# Side-chain swaps in a nanobody against an Acb2/Tad1 hairpin protein

The target was the Acb2/Tad1 hairpin domain-containing protein from Candidatus Saccharibacteria.

Target sequence: MKIKFQTGGTATTERNGVFIEDLLIVAYAKLAGYNRELPCRENSVALTKIEEAIMWLANRKAEREARGVYGTEKR

Starting nanobody, numbered sequentially along the chain: QVQLQESGGGLVQPGGSLRLSCAASGDISSILMMGWYRQSPGKQRELVATIFYTGNTHHVYSVKGRFTISRENAKNAWYLQMNSLKPEDTGVYYCHALSFSARQSWGQGTQVTVSS

In silico complex, binder last:
């Protein structure tokens, strides 16, 4: 399996790959599906940690959007 | 396949409140998480709030303390309570669902206008 991550900011470069958030969403969906079928404590805790990671990356994106730099390579 | 329909938008004065509703139909059991997004003229669609299937919620900084996402399982409905509205909150608000297969669904949107 090959995964290509986005290179260059989406405001200045064509979409050419995925973001880390995309992988977190897919992993979240797959693990949630497994845990629905065979619930266990370890999977339930892992899902909560993935949710927290998604929340933190969403906070960073929203903060950058408020500053007008989302989709650029600026910090 | 999930269908989403928003309602509750309108014109409101600064400082006012609105409650948006999102009704889901179709394959409801496939819904893993729901979100509200908004799009102002000339801007990209942006996240406002998320509720995960575990019940955990997230609100972006600009709306935290003013907006609250919630769900009502008995009605297959999700809500966005919007208090202390500001002109900057003006836009089209979209309901969004992510399925266990990582498929996304969007509503048609509801207009919120905050103006004196």
């Amino acid at each position: 399996m090959k995964i290509k991550f986005q290179t260059g900011g989406t405001a200045t470069t064509e979409r050419n790959g995925v973001f880390i958030e995309d992988l977190l969403i897919v992993a979240y969906a797959k693990l949630a599906g497994y845990n629905r079928e065979l619930p266990c404590r370890e999977n339930s805790v892992a899902l909560t940690k993935i949710e927290e990671a998604i929340m933190w990356l969403a906070n960073r994106k929203a903060e950058r959007e408020a500053r007008g730099v989302y989709g650029t390579e600026k910090r | 396949q999930v269908q989403l329909q928003e309602s509750g938008g309108g014109l409101v004065q600064p400082g006012g409140s609105l409650r948006l509703s999102c009704a889901a139909s179709g394959d409801i059991s496939s819904i893993l998480m729901m979100g509200w997004y908004r799009q102002s003229p000339g801007k990209q669609r942006e996240l406002v709030a998320t509720i995960f299937y575990t019940g955990n919620t997230h609100h972006v900084y600009s709306v935290k303390g003013r907006f609250t996402i919630s769900r009502e399982n008995a009605k297959n409905a999700w809500y966005l309570q919007m208090n202390s509205l500001k002109p900057e909150d003006t836009g089209v608000y979209y309901c969004h669902a992510l399925s266990f297969s990582a498929r996304q669904s969007w509503g048609q949107g509801t207009q919120v206008t905050v103006s004196s």

All structures and binding outcomes here were predicted by computation, not measured.

## Mutant 1

The nanobody received aspartate in place of Ser29 (CDR1), leucine in place of Tyr53 (CDR2) and tyrosine in place of Ala102 (CDR3). On the target, Ser29 had made a backbone hydrogen bond to Arg36, Tyr53 had rested against Tyr28 and Leu47, and Ala102 had grazed Ala29.

Predicted binding was essentially unchanged, and the starting design remained the current lead. In a different pose, Tyr102 hydrogen-bonded to the target's Glu21 and the backbone of Leu57 and Ala58, and lay against Ile25 and Lys61. Asp29 and Leu53 held no lasting contacts, so gains and losses may have cancelled.

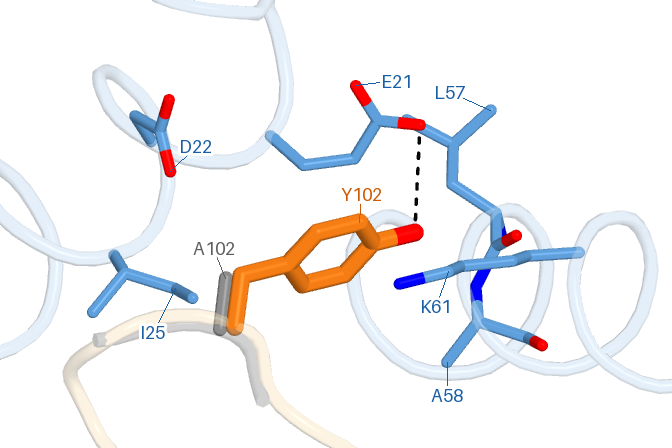
Tyrosine (orange) in place of Ala102 (gray), with the old binder overlaid on the new pose and target Glu21, Ile25, Ala58 and Lys61 in blue. The close-ups each come from a single predicted structure, whose polar contacts are dashed; the text counts only contacts that most of the models share.

## Mutant 2

Isoleucine went in place of Tyr53, Thr57 (CDR2) and Ser99 (CDR3). The latter two had only brushed the target's Met55 and Ala29, respectively.

The calculation showed no preference, so the current lead stood. The pose again differed: Ile53 met the target's Tyr28 but not Leu47, Ile57 had no stable partner, and Ile99 grazed Ile25. The added hydrocarbon apparently found little to bury itself against.

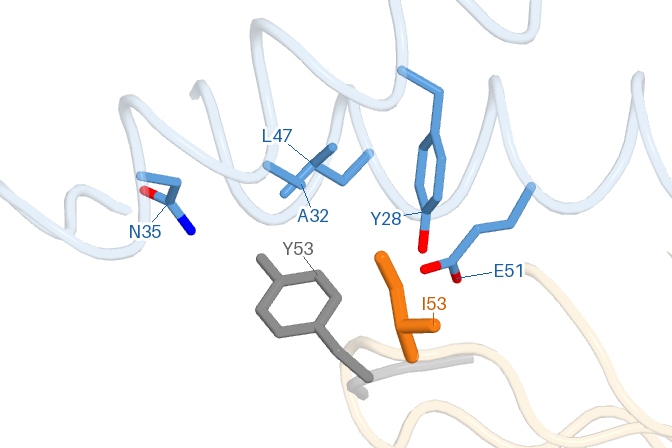
Isoleucine in place of Tyr53, with target Tyr28 and Leu47.

## Mutant 3

This mutant had aspartate in place of Ser29, isoleucine in place of Phe52 (CDR2) and leucine in place of Phe100 (CDR3). Phe52 had covered the target's Tyr28, Glu51, Ile54 and Met55, while Phe100 lay across Ala32, Gly33 and Arg36.

A large predicted loss followed, and the swaps were dropped. No reliable pose emerged. Shrinking both aromatic residues may have removed too much packing, though no single swap could be blamed.

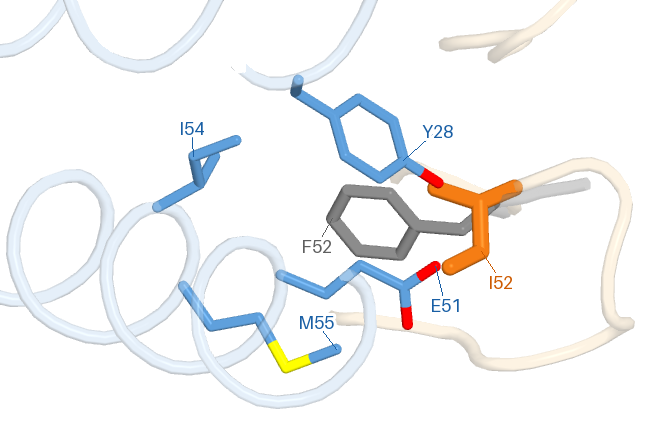
Isoleucine in place of Phe52, overlaid on the earlier pose, with target Tyr28, Glu51, Ile54 and Met55.

## Mutant 4

The only swap was histidine in place of Phe52, on the patch around the target's Tyr28 and Met55.

It was strongly disfavored by the calculation and discarded. The nanobody could not be placed with confidence. The smaller, more polar ring perhaps gave up hydrophobic packing without the geometry for compensating hydrogen bonds.

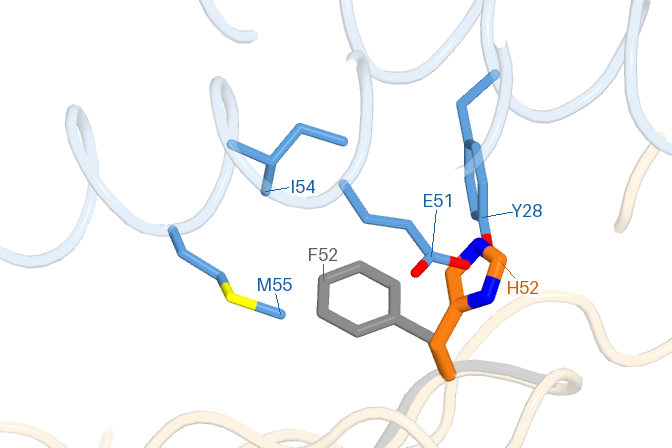
Histidine in place of Phe52, overlaid on the earlier pose, with target Tyr28, Glu51, Ile54 and Met55.

## Mutant 5

Tyrosine went in place of Met33 (CDR1), alanine in place of Thr57 and leucine in place of Phe100. Met33 had leaned on the target's Tyr28, Thr57 had skimmed Met55, and Phe100 had spanned Ala32, Gly33 and Arg36.

The combination was expected to hurt binding and was not kept. Tyr33 still met Tyr28, Ala57 had no regular contact, and Leu100 retained only Arg36. The nanobody's Leu32, Phe52 and Thr54 also lost some packing, which probably outweighed new framework contacts.

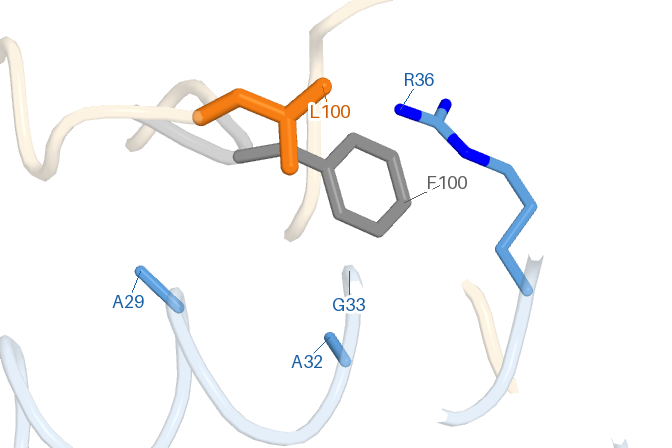
Leucine in place of Phe100, with target Ala32, Gly33 and Arg36.

## Mutant 6

The swaps were phenylalanine in place of Tyr53, glutamate in place of Thr57 and asparagine in place of Leu98 (CDR3). On the target, Tyr53 had touched Tyr28 and Leu47, Thr57 had skimmed Met55, and Leu98 had packed against Ile25.

The predicted effect was neutral, leaving the current lead in place. Phe53 lay against Tyr28 and Ala32, while Glu57 and Asn98 made only glancing contact. The nanobody's Ser29 lost its hydrogen bond and Leu32 its contact with Ala32, suggesting that neither was essential.

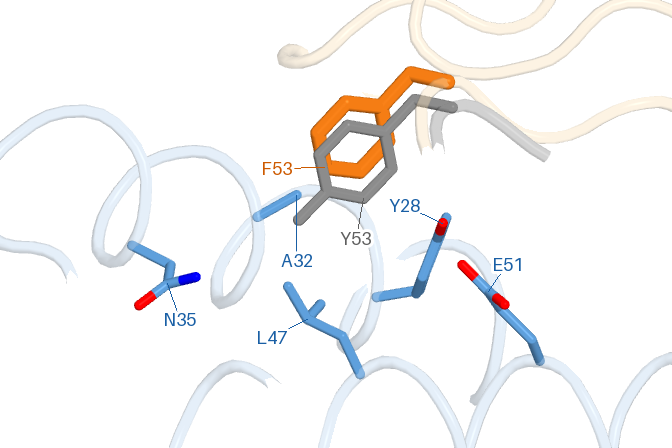
Phenylalanine in place of Tyr53, with target Tyr28, Ala32 and Leu47.

## Mutant 7

Aspartate went in place of Leu98, which had packed against the target's Ile25.

This was a predicted gain, and the mutant became the current lead. Asp98 only brushed Ile25, and the nanobody's Leu32 came away from the target's Ala32. The contacts did not explain the improvement.

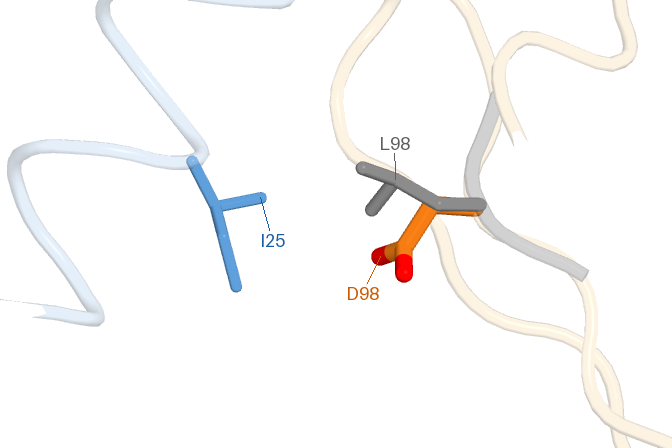
Aspartate in place of Leu98, with target Ile25.

## Mutant 8

The current lead received tryptophan in place of Phe52, asparagine in place of Asp98 and alanine in place of Phe100. The phenylalanines had covered the patches around the target's Tyr28 and Ala32, while Asp98 had grazed Ile25.

These swaps were predicted to destabilize the complex and were set aside. Trp52 kept Tyr28, Glu51 and Ile54 but missed Met55, Asn98 still grazed Ile25, and Ala100 merely brushed Ala29. The nanobody's His58 also lost its hydrogen bond to the target's Asn59. Together, these losses probably exceeded the packing gained elsewhere.

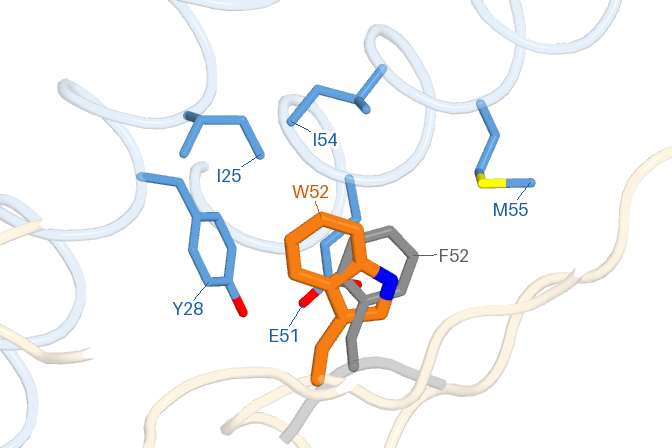
Tryptophan in place of Phe52, with target Tyr28, Glu51, Ile54 and Met55.

## Mutant 9

This mutant carried alanine in place of Leu32 (CDR1), tryptophan in place of Tyr53 and leucine in place of Phe100. On the target, Leu32 had touched Tyr28 and Ala29, Tyr53 had touched Tyr28 and Ala32, and Phe100 had spanned Ala32, Gly33 and Arg36.

The set was expected to hurt greatly, and the current lead stayed. No dependable pose was found. Resizing three side chains against one helical stretch may have spoiled their collective fit.

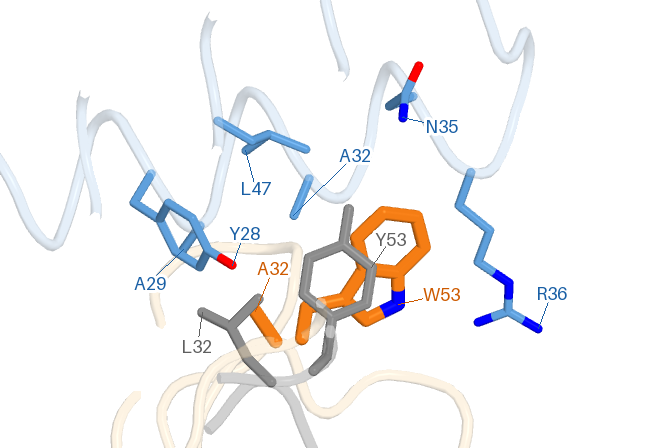
Tryptophan in place of Tyr53 and alanine in place of Leu32, with target Tyr28, Ala29 and Ala32.

## Mutant 10

Phenylalanine went in place of Tyr53, arginine in place of Thr54 (CDR2) and tryptophan in place of Phe100. Thr54 had hydrogen-bonded to the target's Glu51, and the two rings had shared Ala32.

The calculation heavily disfavored the mutant, which was dropped. Its placement was uncertain. Although arginine can pair with glutamate, it or the bulky tryptophan may have lacked room.

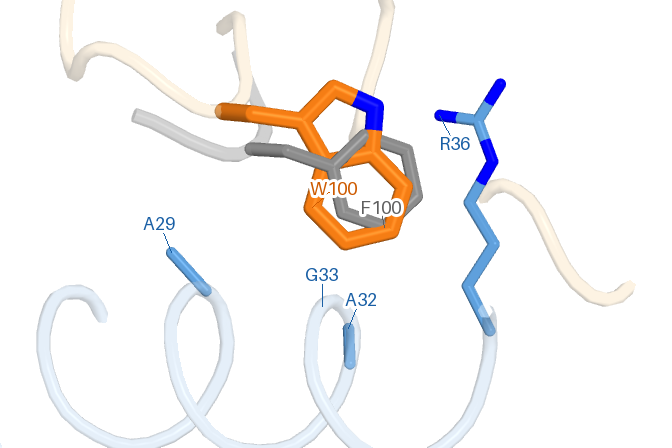
Tryptophan in place of Phe100, with target Ala32, Gly33 and Arg36.

## Mutant 11

The swaps were asparagine in place of Phe52, leucine in place of Asp98 and leucine in place of Phe100. On the target, Phe52 had covered Tyr28, Glu51, Ile54 and Met55, Asp98 had grazed Ile25, and Phe100 had spanned Ala32, Gly33 and Arg36.

Together they were predicted to stabilize the complex, giving a new current lead. The pose shifted, and Asn52 hydrogen-bonded to Tyr28 and Glu51. The restored Leu98 packed against Ile25 and Ala29, while Leu100 only skimmed Gly33 and Arg36. The nanobody's Ile31 (CDR1) gained a backbone hydrogen bond to Arg36, although Thr54 lost its bond to Glu51. The small amide plausibly suited this new seating, but its contribution was not isolated.

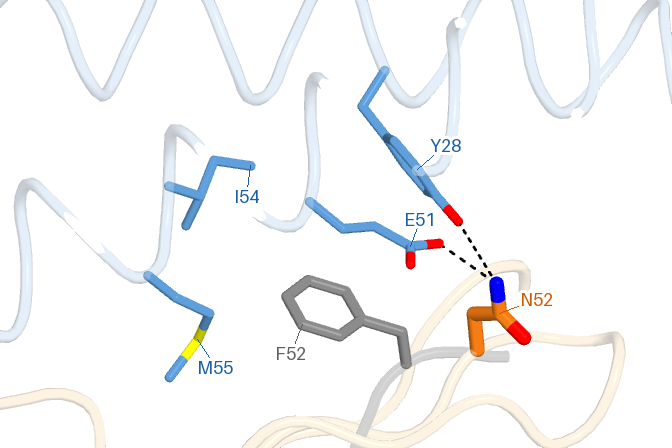
Asparagine in place of Phe52, with target Tyr28 and Glu51.

## Mutant 12

Tyrosine went in place of Ile31, methionine in place of Asn52 and tryptophan in place of Ser101 (CDR3). Ile31 had bonded to the target's Arg36 and Asn52 to Tyr28 and Glu51, whereas Ser101 had no consistent partner.

The result was a steep predicted loss, and nothing was carried forward. No trustworthy pose remained. Methionine could not reproduce the amide's hydrogen bonds, and the added rings may have caused crowding.

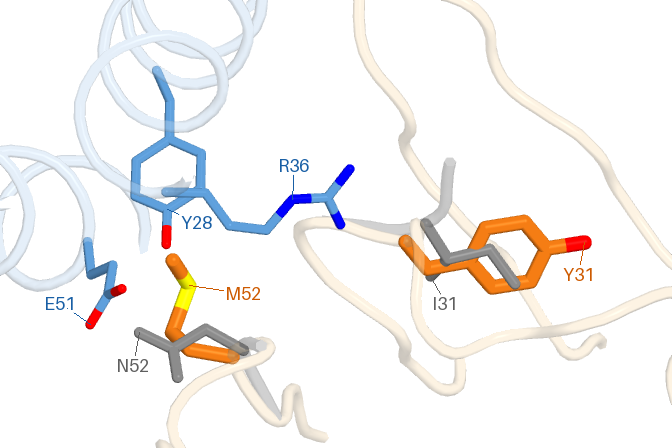
Methionine in place of Asn52 and tyrosine in place of Ile31, overlaid on the earlier pose, with target Tyr28, Arg36 and Glu51.

## Mutant 13

This mutant had valine in place of Ile28 (CDR1) and phenylalanine in place of both Asn52 and Leu100. Ile28 had no regular contact, Asn52 had bonded to the target's Tyr28 and Glu51, and Leu100 had skimmed Gly33 and Arg36.

It was predicted to destabilize the complex markedly and was discarded. The pose shifted and both rings regained their original contacts, while Val28 remained uninvolved. Backbone hydrogen bonds from the nanobody's Ile31 to Arg36 and from framework Arg45 to the target's Lys61 disappeared. The seating allowed by the smaller residues seemed to matter more than aromatic coverage.

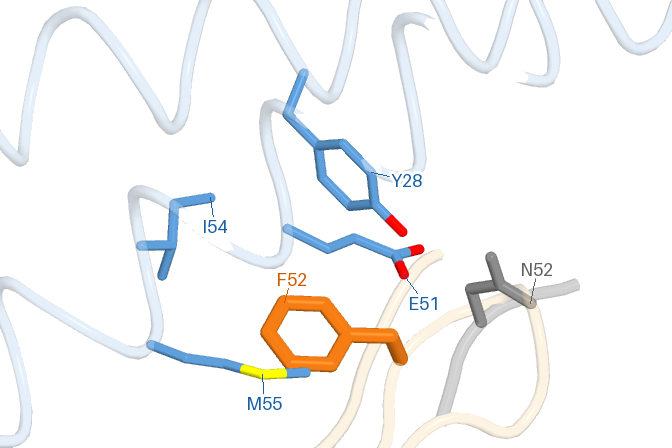
Phenylalanine in place of Asn52, with target Tyr28, Glu51, Ile54 and Met55.

## Mutant 14

Within CDR2, leucine went in place of Thr50, glutamate in place of Tyr53 and alanine in place of Thr57. Thr50 had grazed the target's Met55, Tyr53 now rested on Arg36, and Thr57 had no stable partner.

The swaps were favored by the calculation, and this mutant became the current lead. Leu50 packed against Met55, Glu53 formed a salt bridge with Arg36, and Ala57 stayed clear. Hydrophobic fit and charge pairing probably outweighed the losses, which included Asn52's hydrogen bond to Tyr28, though their shares could not be separated.

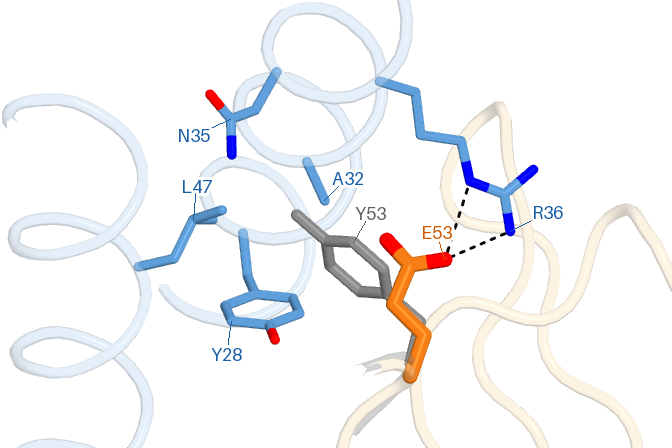
Glutamate in place of Tyr53, with target Tyr28, Ala32 and Arg36.

## Mutant 15

The nanobody received histidine in place of Ile31, aspartate in place of Asn52 and arginine in place of Leu100. Ile31 had bonded to the target's Arg36, Asn52 had bonded to Glu51, and Leu100 had skimmed Gly33 and Arg36.

This was expected to hurt severely, so the current lead stood. The complex could not be modelled confidently. Repulsion was a likely cause, since the earlier pose would put Asp52 beside Glu51 and Arg100 near Arg36.

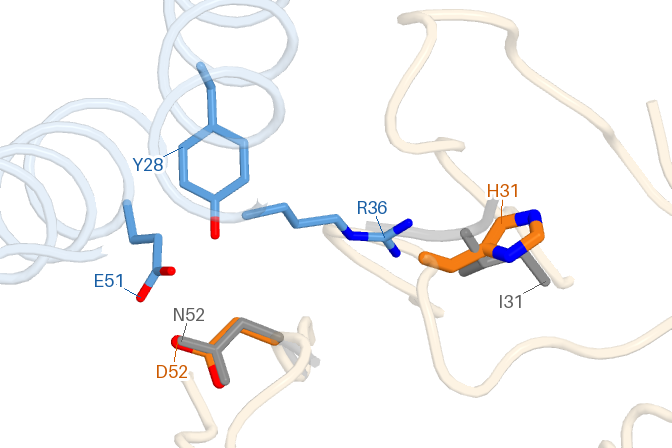
Aspartate in place of Asn52 and histidine in place of Ile31, overlaid on the earlier pose, with target Arg36 and Glu51.

## Mutant 16

Isoleucine went in place of Ser99, which had brushed the target's Ala29.

Predicted binding hardly moved, and the swap was not kept. Ile99 made the same faint contact, although neighboring Leu98 gained packing against the target's Tyr28. Position 99 seemed peripheral.

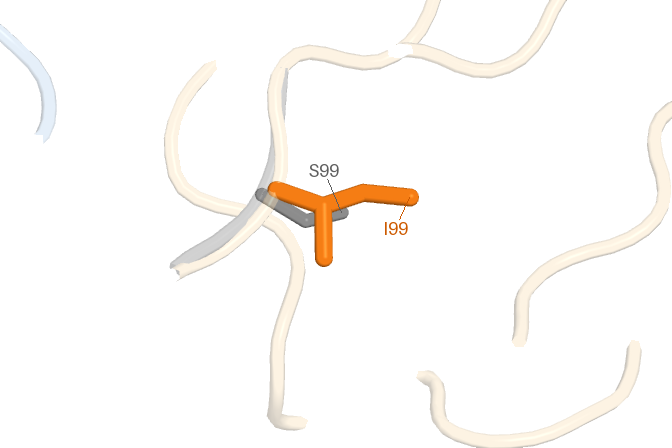
Isoleucine in place of Ser99, with no target residue close enough to be drawn.

## The final design and what the target favored

Mutant 14 was the best overall, with a confidently modelled interface and a large predicted gain over the start. It differed from the start by Leu50, Asn52, Glu53, Ala57 and Leu100.

Final sequence: QVQLQESGGGLVQPGGSLRLSCAASGDISSILMMGWYRQSPGKQRELVALINETGNAHHVYSVKGRFTISRENAKNAWYLQMNSLKPEDTGVYYCHALSLSARQSWGQGTQVTVSS

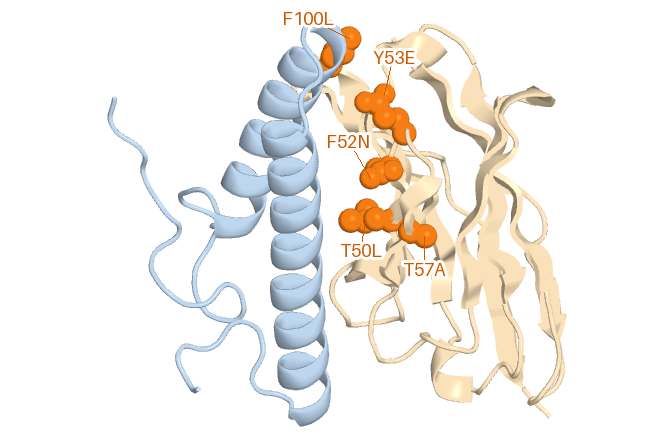
The final complex, with the target in pale blue, the nanobody in pale orange and the changed side chains as orange spheres.

The predictions favored polar partners for the target's helical Arg36 and Glu51. Arg36 took an acidic side chain at nanobody position 53 and backbone hydrogen bonds from Ser29 and Ile31. Glu51 took hydrogen bonds from His58 and from a small, neutral amide at position 52, which was favored in combination with leucine at 100.

Around these bonds, the models favored moderate hydrophobic side chains. The nanobody's Leu32 covered the target's Ala29 and Ala32, Met33 met Tyr28, and Leu47 and Leu50 enclosed Met55. Leu98 lay on Ile25, although aspartate had been favored there in the earlier pose. Framework Gln44, Arg45 and Tyr61 added backbone hydrogen bonds to the target's Glu65, Lys61 and Asn59, respectively.

The calculations argued against histidine at nanobody position 52. With less certainty, because the swaps came in groups, they also disfavored restoring both phenylalanines, putting rings at position 31, adding tryptophan at 52, 53, 100 or 101, and placing like charges beside the target's Glu51 or Arg36.